Biochemist: The target is a cystatin domain-containing protein from Ancylostoma ceylanicum: MKTLVVILALCGLAYATNCPNLSEITKEDIDNVNTVALVTVSHAKGNVYKLNYAKYFDVTKTPPPTEYEHSRTLTIECGNKLEDFDYILGCKTETIDCKFARRYDKLTPEEKKLLKIEQ

The starting binder is a nanobody, numbered sequentially rather than by an antibody scheme: QVQLVESGGGSVQAGGSLRLSCAASGSVYSIKSMAWFRQAPGKGREGVAVILASPKYADAVKGRFTISQDNAKNTLYLQMNSLKPEDTAMYYCAADTKLRDYGVLLNAEVYDYWGQGTQVTVSS

Here is the predicted structure of the unmutated complex.
């Protein structure tokens, strides 16, 4: 029981934080997610955000979906805050385990190459 | 291949409104962005509005025109309010199958697919 309680606590900590990194996207970040999408963010309340999915990027090993829910909710379980802008959102599990959220207007030329955004 | 068909053009007095529609068909899942362009007599095609995630507008139409789309119907709309004689033009729908930066999406040169256009005439 005591050993099981310690294991459960560590597993709880492992899943407890949906906290996308807001910094510049790296190749490693893309390799650690299953989906990368362009979303419009609007603040619902507190740490809850409404997302409108515009499109998926074909930059991961997982093919982008051809049909998908366009309206979703993201709860950020840390102090990171999103603004009412467009974001590149990378998730291992859609909206539940998101690894990065990068403002679209701050993308560097290097990030655009990683995302296959053409000029 | 993608086919685009515009509708909703017509004649209206200055201050009036029109709503344009663009129905997309064919390989619609390949479309990455859609836009409205216009061509006035004696001028080249100029970008009016584009939508990727959020809309962007040419300065001349900001606050008067609204671009929107219905993904379920693969239809792009342009609501045009407070129309001026300077808005008189052939209006074209365009589609791009490549993912591009917002900064180039009002450039006609990036679009491979075009409709045949719908005429908008605004009289004084």
């Amino acid at each position: 029981m005591k050993t099981l309680v310690v294991i459960l606590a560590l597993c709880g900590l492992a899943y407890a934080t949906n906290c996308p990194n807001l910094s510049e996207i790296t190749k490693e970040d893309i390799d650690n997610v299953n989906t990368v999408a362009l979303v419009t963010v609007s603040h619902a309340k507190g740490n809850v955000y409404k997302l409108n999915y515009a499109k998926y990027f074909d930059v991961t090993k997982t093919p982008p979906p051809t049909e998908y829910e366009h309206s979703r909710t993201l709860t950020i379980e840390c102090g990171n805050k999103l603004e009412d802008f467009d974001y590149i959102l990378g998730c291992k599990t859609e909206t539940i385990d998101c690894k990065f959220a990068r403002r679209y207007d701050k993308l560097t030329p290097e990030e655009k190459k990683l995302l296959k955004i053409e000029q | 291949q993608v086919q685009l068909v515009e509708s909703g053009g017509g004649s209206v007095q200055a201050g009036g409104s029109l709503r344009l529609s663009c129905a997309a068909s064919g390989s619609v899942y390949s479309i990455k962005s859609m836009a409205w362009f216009r061509q006035a007599p004696g001028k080249g095609r100029e970008g009016v509005a584009v939508i990727l995630a959020s809309p962007k507008y040419a300065d001349a139409v900001k606050g008067r025109f609204t671009i929107s789309q219905d993904n379920a119907k693969n239809t792009l709309y342009l609501q045009m309010n407070s129309l001026k004689p300077e808005d008189t033009a052939m209006y074209y729908c365009a589609a791009d199958t490549k993912l591009r930066d917002y900064g180039v999406l009002l450039n006609a040169e990036v679009y491979d697919y075009w409709g045949q256009g719908t005429q908008v005439t605004v009289s004084s």

Structural biologist: All the structures and binding outcomes here are computed predictions, with no experiment behind them.

Biochemist: The first candidate is L99→I. In the binder's CDR3, L99 rests against target K55, F57 and I117 and shares a main-chain hydrogen bond with E118. How would you characterise the impact on the bound state?

Structural biologist: It is predicted to be stabilised, so this becomes the parent, the design that further edits build on. I99 keeps those contacts except I117, while binder Y102 loses a hydrogen bond to target D86. The contacts don't explain the gain, though a β-branched residue may favour the extended backbone that pairs with E118.

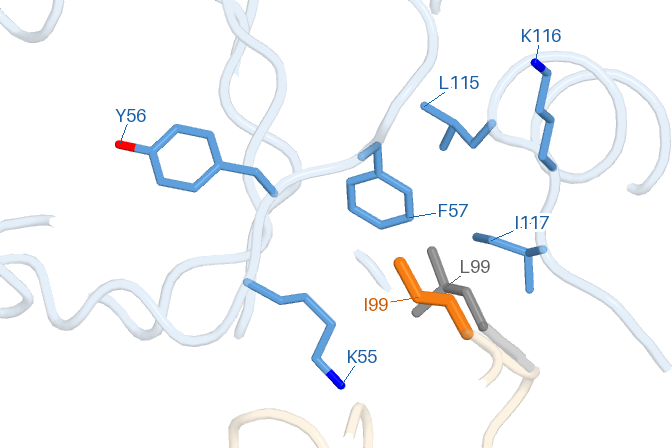
L99→I beside target K55, F57 and I117, with the old side chain gray, the new one orange and target residues blue. Each close-up shows one of several predicted models, with close polar atoms joined by dashes; the text goes by what most predictions agree on, which may be fewer bonds.

Biochemist: Y29, in CDR1, touches target E67 and hydrogen-bonds to it. Suppose Y29→K were introduced. What would happen to binding?

Structural biologist: Probably little change, the prediction says, so the parent stays. Lysine could in principle pair with that glutamate, but K29 finds no lasting contact.

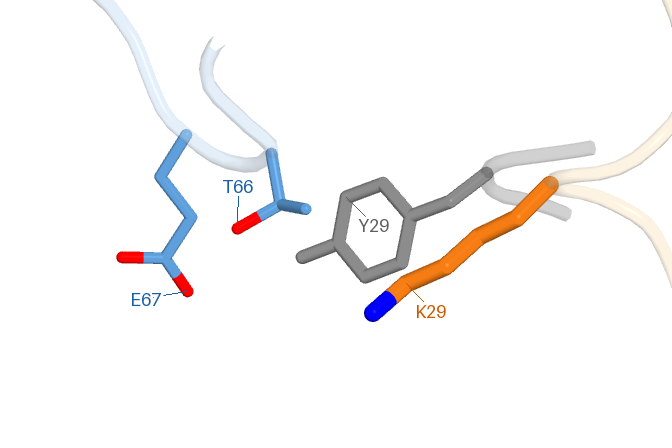
Y29→K beside target T66 and E67.

Biochemist: Y29→S trades the ring lying against target E67 for a short side chain with a hydroxyl. Does that strengthen, weaken or preserve binding, at your best estimate?

Structural biologist: Preserves it, by this estimate, and the parent keeps Y29. S29 has no steady partner, while hydrogen bonds appear from binder N71 to target H70 and from binder Y102 to target D86. The E67 contact looks dispensable.

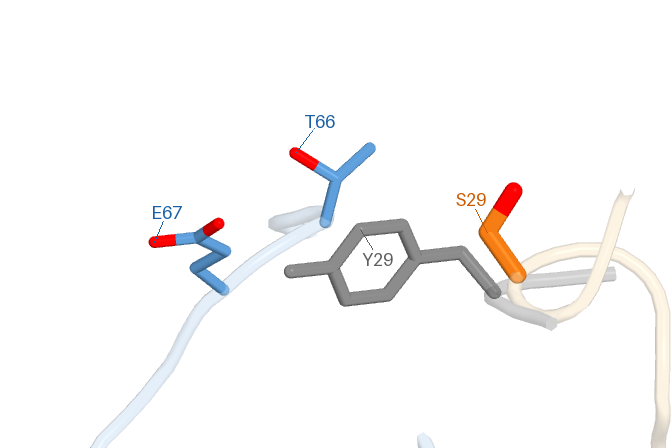
Y29→S beside target T66 and E67.

Biochemist: L52, in CDR2, sits against target L38 and K55, and Y102, in CDR3, just grazes target Y104. How's binding affected by L52→P/Y102→A?

Structural biologist: Negatively, in the prediction, so neither is kept. P52 only brushes target A54. A102 does contact target Y104, and binder N71 and the A53 backbone gain hydrogen bonds to target H70 and T40, respectively. Losing leucine's hydrophobic cover may outweigh all that, but the two edits can't be separated.

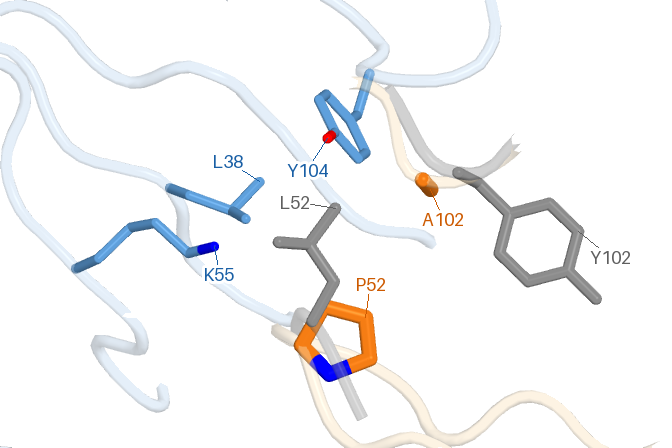
L52→P/Y102→A with target L38, K55 and Y104.

Biochemist: Binder I99 lies against target K55 and F57 and pairs with the E118 backbone, while binder Y102 skims target Y104. What is the impact of I99→P/Y102→R on the bound state?

Structural biologist: It is predicted to be greatly destabilised, and the parent stands. The candidate can't be placed reliably on the target. Proline lacks an amide hydrogen and restricts the backbone, so it plausibly disrupts the pairing with E118, though the arginine may contribute.

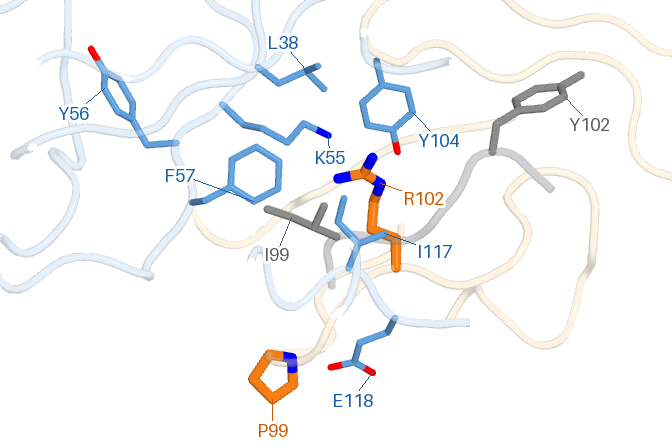
I99→P/Y102→R overlaid on the parent's pose, with target K55, F57, Y104 and E118.

Biochemist: K98, in CDR3, lies along target E118 and forms a salt bridge with it. Suppose K98→Y/Y102→L were introduced, also changing the residue that grazes target Y104. What would happen?

Structural biologist: Binding would be expected to weaken, so both are dropped. Y98 still touches E118 but can't pair with its charge, and L102 remains marginal. The binder's A53 backbone gains a hydrogen bond to target T40, and its Y29 leaves target E67. The missing salt bridge is one possible cause.

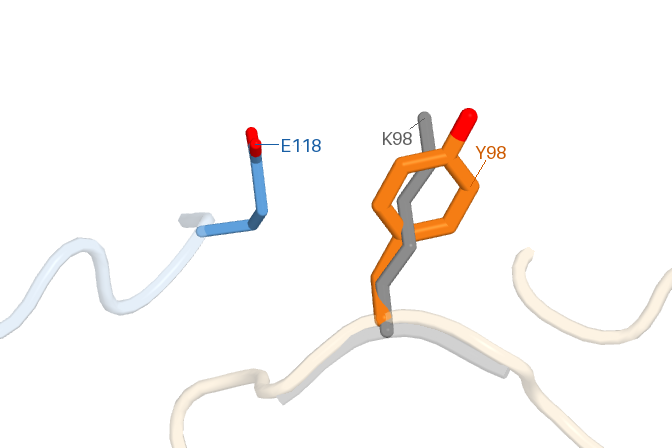
K98→Y beside target E118.

Biochemist: S33, in CDR1, has no steady partner. D101, in CDR3, makes a salt bridge to target K112 and a main-chain hydrogen bond with E118. Could you estimate whether S33→D/D101→G strengthens, weakens or preserves binding?

Structural biologist: Weakens it sharply, by this estimate, and the parent is unchanged. No trustworthy complex emerges. Glycine removes the charge that meets K112 and may loosen the loop, although the new aspartate at 33 could also be harmful.

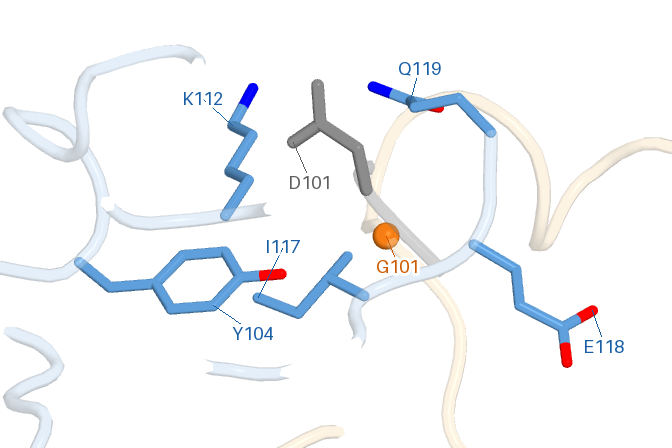
D101→G with target Y104, K112 and E118.

Biochemist: R100, in CDR3, leans on target E118 and has a backbone hydrogen bond to target Y104, while binder S33 is still unengaged. How's binding affected by S33→T/R100→Y?

Structural biologist: Positively, as modelled, and this is the new parent. T33 lightly touches target K55, and Y100 lies against E118 without the bond to Y104. Binder D101 now hydrogen-bonds to Y104 and settles against target K112, and binder Y102 regains its bond to target D86. The loop may be better seated, but neither edit can take the credit alone.

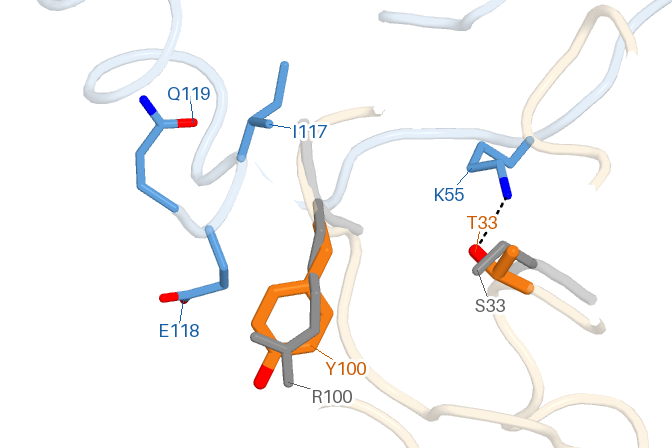
S33→T/R100→Y with target K55, I117, E118 and Q119.

Biochemist: Binder T33 brushes target K55, and S54, in CDR2, hydrogen-bonds to target D86 through both backbone and side chain. How would you characterise the impact of T33→I/S54→K?

Structural biologist: The modelled bound state is severely destabilised, with no dependable placement, so the parent stays. Lysine might seem a good match for aspartate, but the site may need serine's short reach and hydroxyl. The bulkier I33 could share the blame.

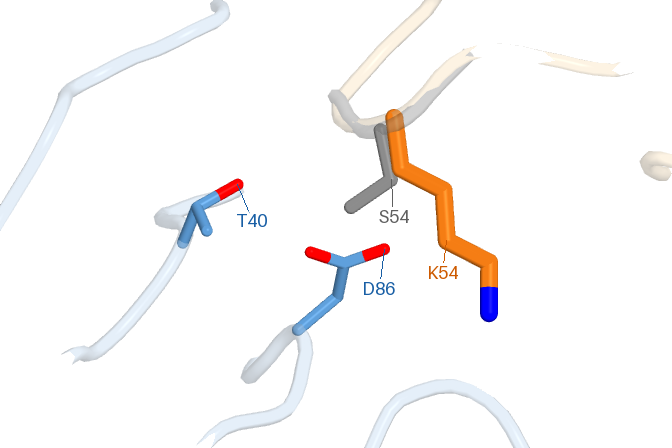
S54→K beside target T40 and D86.

Biochemist: Suppose S54→F/D101→T were introduced. Binder S54 holds target D86, and binder D101 engages target Y104, K112 and E118. What would happen to binding?

Structural biologist: It would probably weaken a great deal, with no convincing complex predicted, and neither edit is kept. Phenylalanine has no hydroxyl for D86 and threonine no charge for K112, so two polar anchors may fail together.

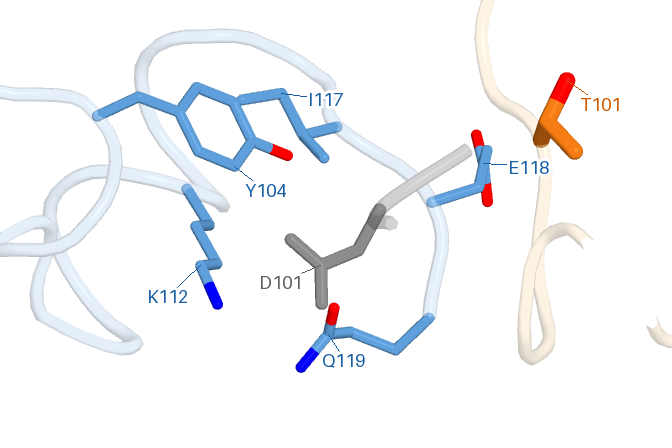
D101→T overlaid on the parent's pose, with target Y104, K112 and E118.

Biochemist: Binder K98 touches target E118, and binder I99 covers target K55 and F57 while pairing with the E118 backbone. What's your best estimate for K98→H/I99→H: stronger, weaker or preserved binding?

Structural biologist: Much weaker, by this estimate, so the parent holds. The histidines keep those contacts, and H99 and the binder's A53 backbone add hydrogen bonds to target K55 and T40, respectively. However, binder K32 loses its backbone hydrogen bond to K55, and binder V104 leaves target Q119. A polar ring at 99 may suit this patch poorly, though H98 could matter too.

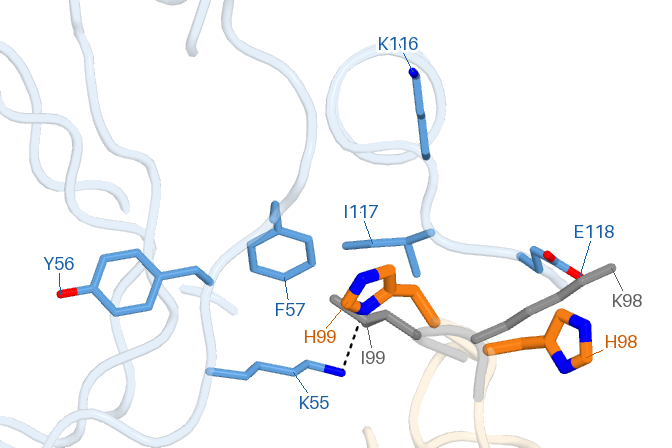
K98→H/I99→H with target K55, F57 and E118.

Biochemist: Binder Y29 now lies against target T66 and E67, hydrogen-bonding to the latter. How's binding affected by Y29→T?

Structural biologist: It isn't, really, in the prediction, and Y29 stays. T29 makes only glancing contact with T66, again suggesting that tyrosine's interactions add little.

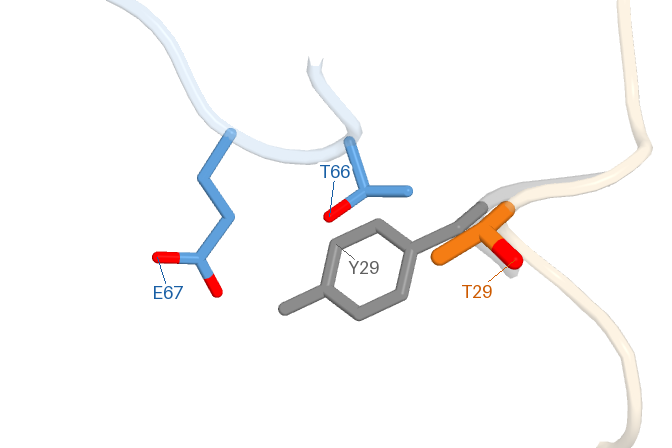
Y29→T beside target T66 and E67.

Biochemist: Binder D101 engages target Y104, K112 and E118, and binder Y102 bonds to target D86 and touches Y104. What impact does D101→S/Y102→H have on the bound state?

Structural biologist: It is computed to be strongly destabilised, leaving the binding geometry uncertain, and both edits are discarded. Serine can hydrogen-bond but can't form the salt bridge to K112. That loss is a likely cause, with the histidine's share unknown.

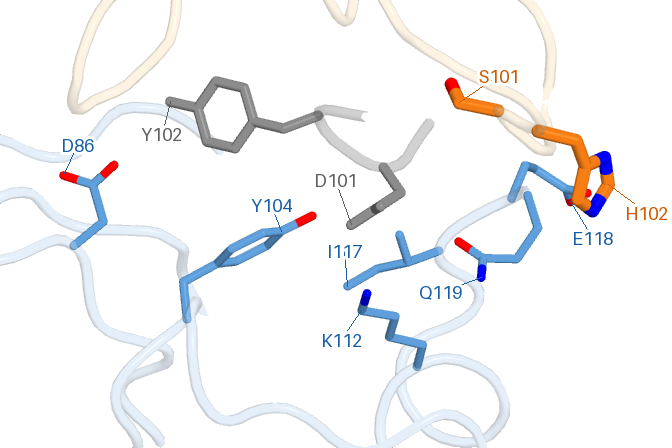
D101→S/Y102→H overlaid on the parent's pose, with target D86, Y104, K112 and E118.

Biochemist: Binder L52 nestles among target L38, K55 and Y104, and binder D101 has that same network around target K112. What would happen if L52→H/D101→N were introduced?

Structural biologist: Predicted binding would fall steeply, with no reliable arrangement, so the parent remains. Asparagine keeps roughly aspartate's shape without its charge, which again points toward the salt bridge. But histidine also brings polarity next to L38, so the charge isn't tested alone.

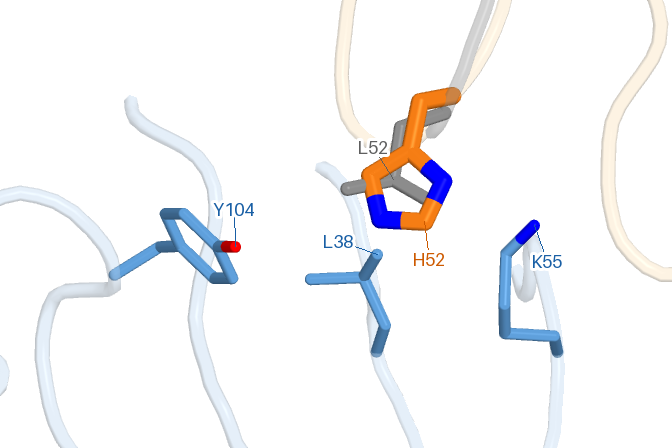
L52→H overlaid on the parent's pose, with target L38, K55 and Y104.

Biochemist: L52→F/G103→S changes the same leucine, against target L38, K55 and Y104, and a CDR3 glycine with no regular contact. Does it strengthen, weaken or preserve binding?

Structural biologist: Strengthens, by this estimate, and it becomes the parent. F52 rests against L38 and Y104 and makes a backbone hydrogen bond to K55, while S103 just reaches target Q119. Binder Y102 loses its bond to target D86, and binder V104 its contact with Q119. An aromatic ring may fill the hydrophobic patch better, though serine could also help by restraining the loop.

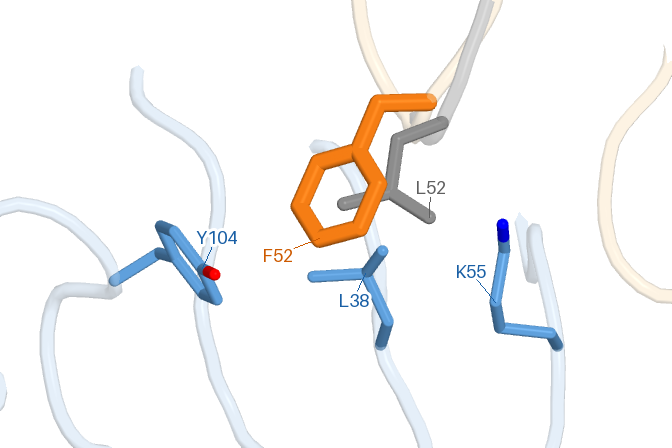
L52→F with target L38, K55 and Y104.

Biochemist: In this parent, Y29 still touches target T66 and E67 and hydrogen-bonds to E67. How's binding affected by Y29→T here?

Structural biologist: Hardly at all, as computed, so the parent is retained. T29 rests against T66 and gives up E67, consistent with a tolerant position.

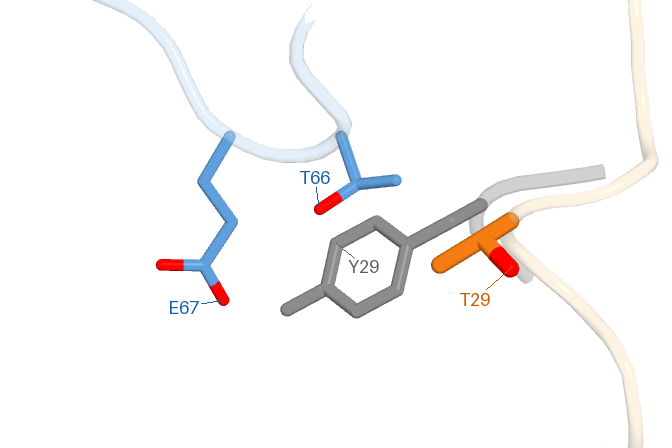
Y29→T with target T66 and E67.

Biochemist: Binder I99 still meets target K55, F57 and the E118 backbone. How would you characterise the impact of I99→F on the bound state?

Structural biologist: It is predicted to be destabilised, so I99 stays. F99 keeps those contacts and also reaches target L38, but binder F52 loses its backbone hydrogen bond to K55. The larger ring may crowd a patch that F52 already occupies.

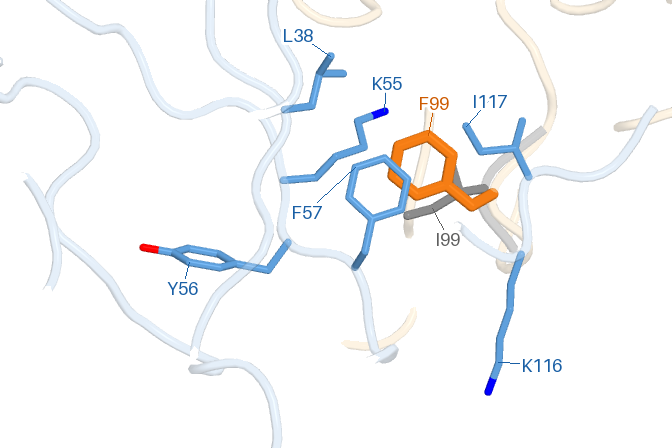
I99→F with target L38, K55 and F57.

Biochemist: Which design comes out best overall?

Structural biologist: The one carrying S33→T/L52→F/L99→I/R100→Y/G103→S. Its interface is modelled with confidence, and it is predicted to bind far better than the start: QVQLVESGGGSVQAGGSLRLSCAASGSVYSIKTMAWFRQAPGKGREGVAVIFASPKYADAVKGRFTISQDNAKNTLYLQMNSLKPEDTAMYYCAADTKIYDYSVLLNAEVYDYWGQGTQVTVSS

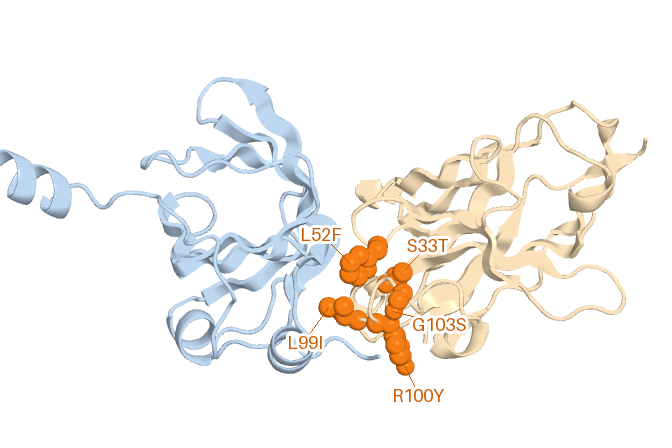
The final complex, with the target pale blue, the binder pale orange and side chains that differ from the start as orange spheres.

Biochemist: So what does this target want from a binder?

Structural biologist: The predictions favour well-fitted hydrophobic side chains over target L38, K55, F57 and Y104. The clearest evidence is at binder position 99, where isoleucine beats both leucine and phenylalanine in single edits. Binder F52, Y100 against target E118, and T33, which finally hydrogen-bonds to target K55, are also favoured, along with S103, though each arrives in a pair.

Around that patch, they favour keeping binder D101 for target K112, the small hydroxyl of binder S54 for target D86, and main-chain pairing from binder 99 and 101 to target E118. They argue against replacing binder D101, S54 or K98, and against proline or histidine at 52 or 99, although all those warnings come from double edits. Binder position 29 tolerates every replacement tried, and the hydrogen bond from binder Y102 to target D86 appears optional.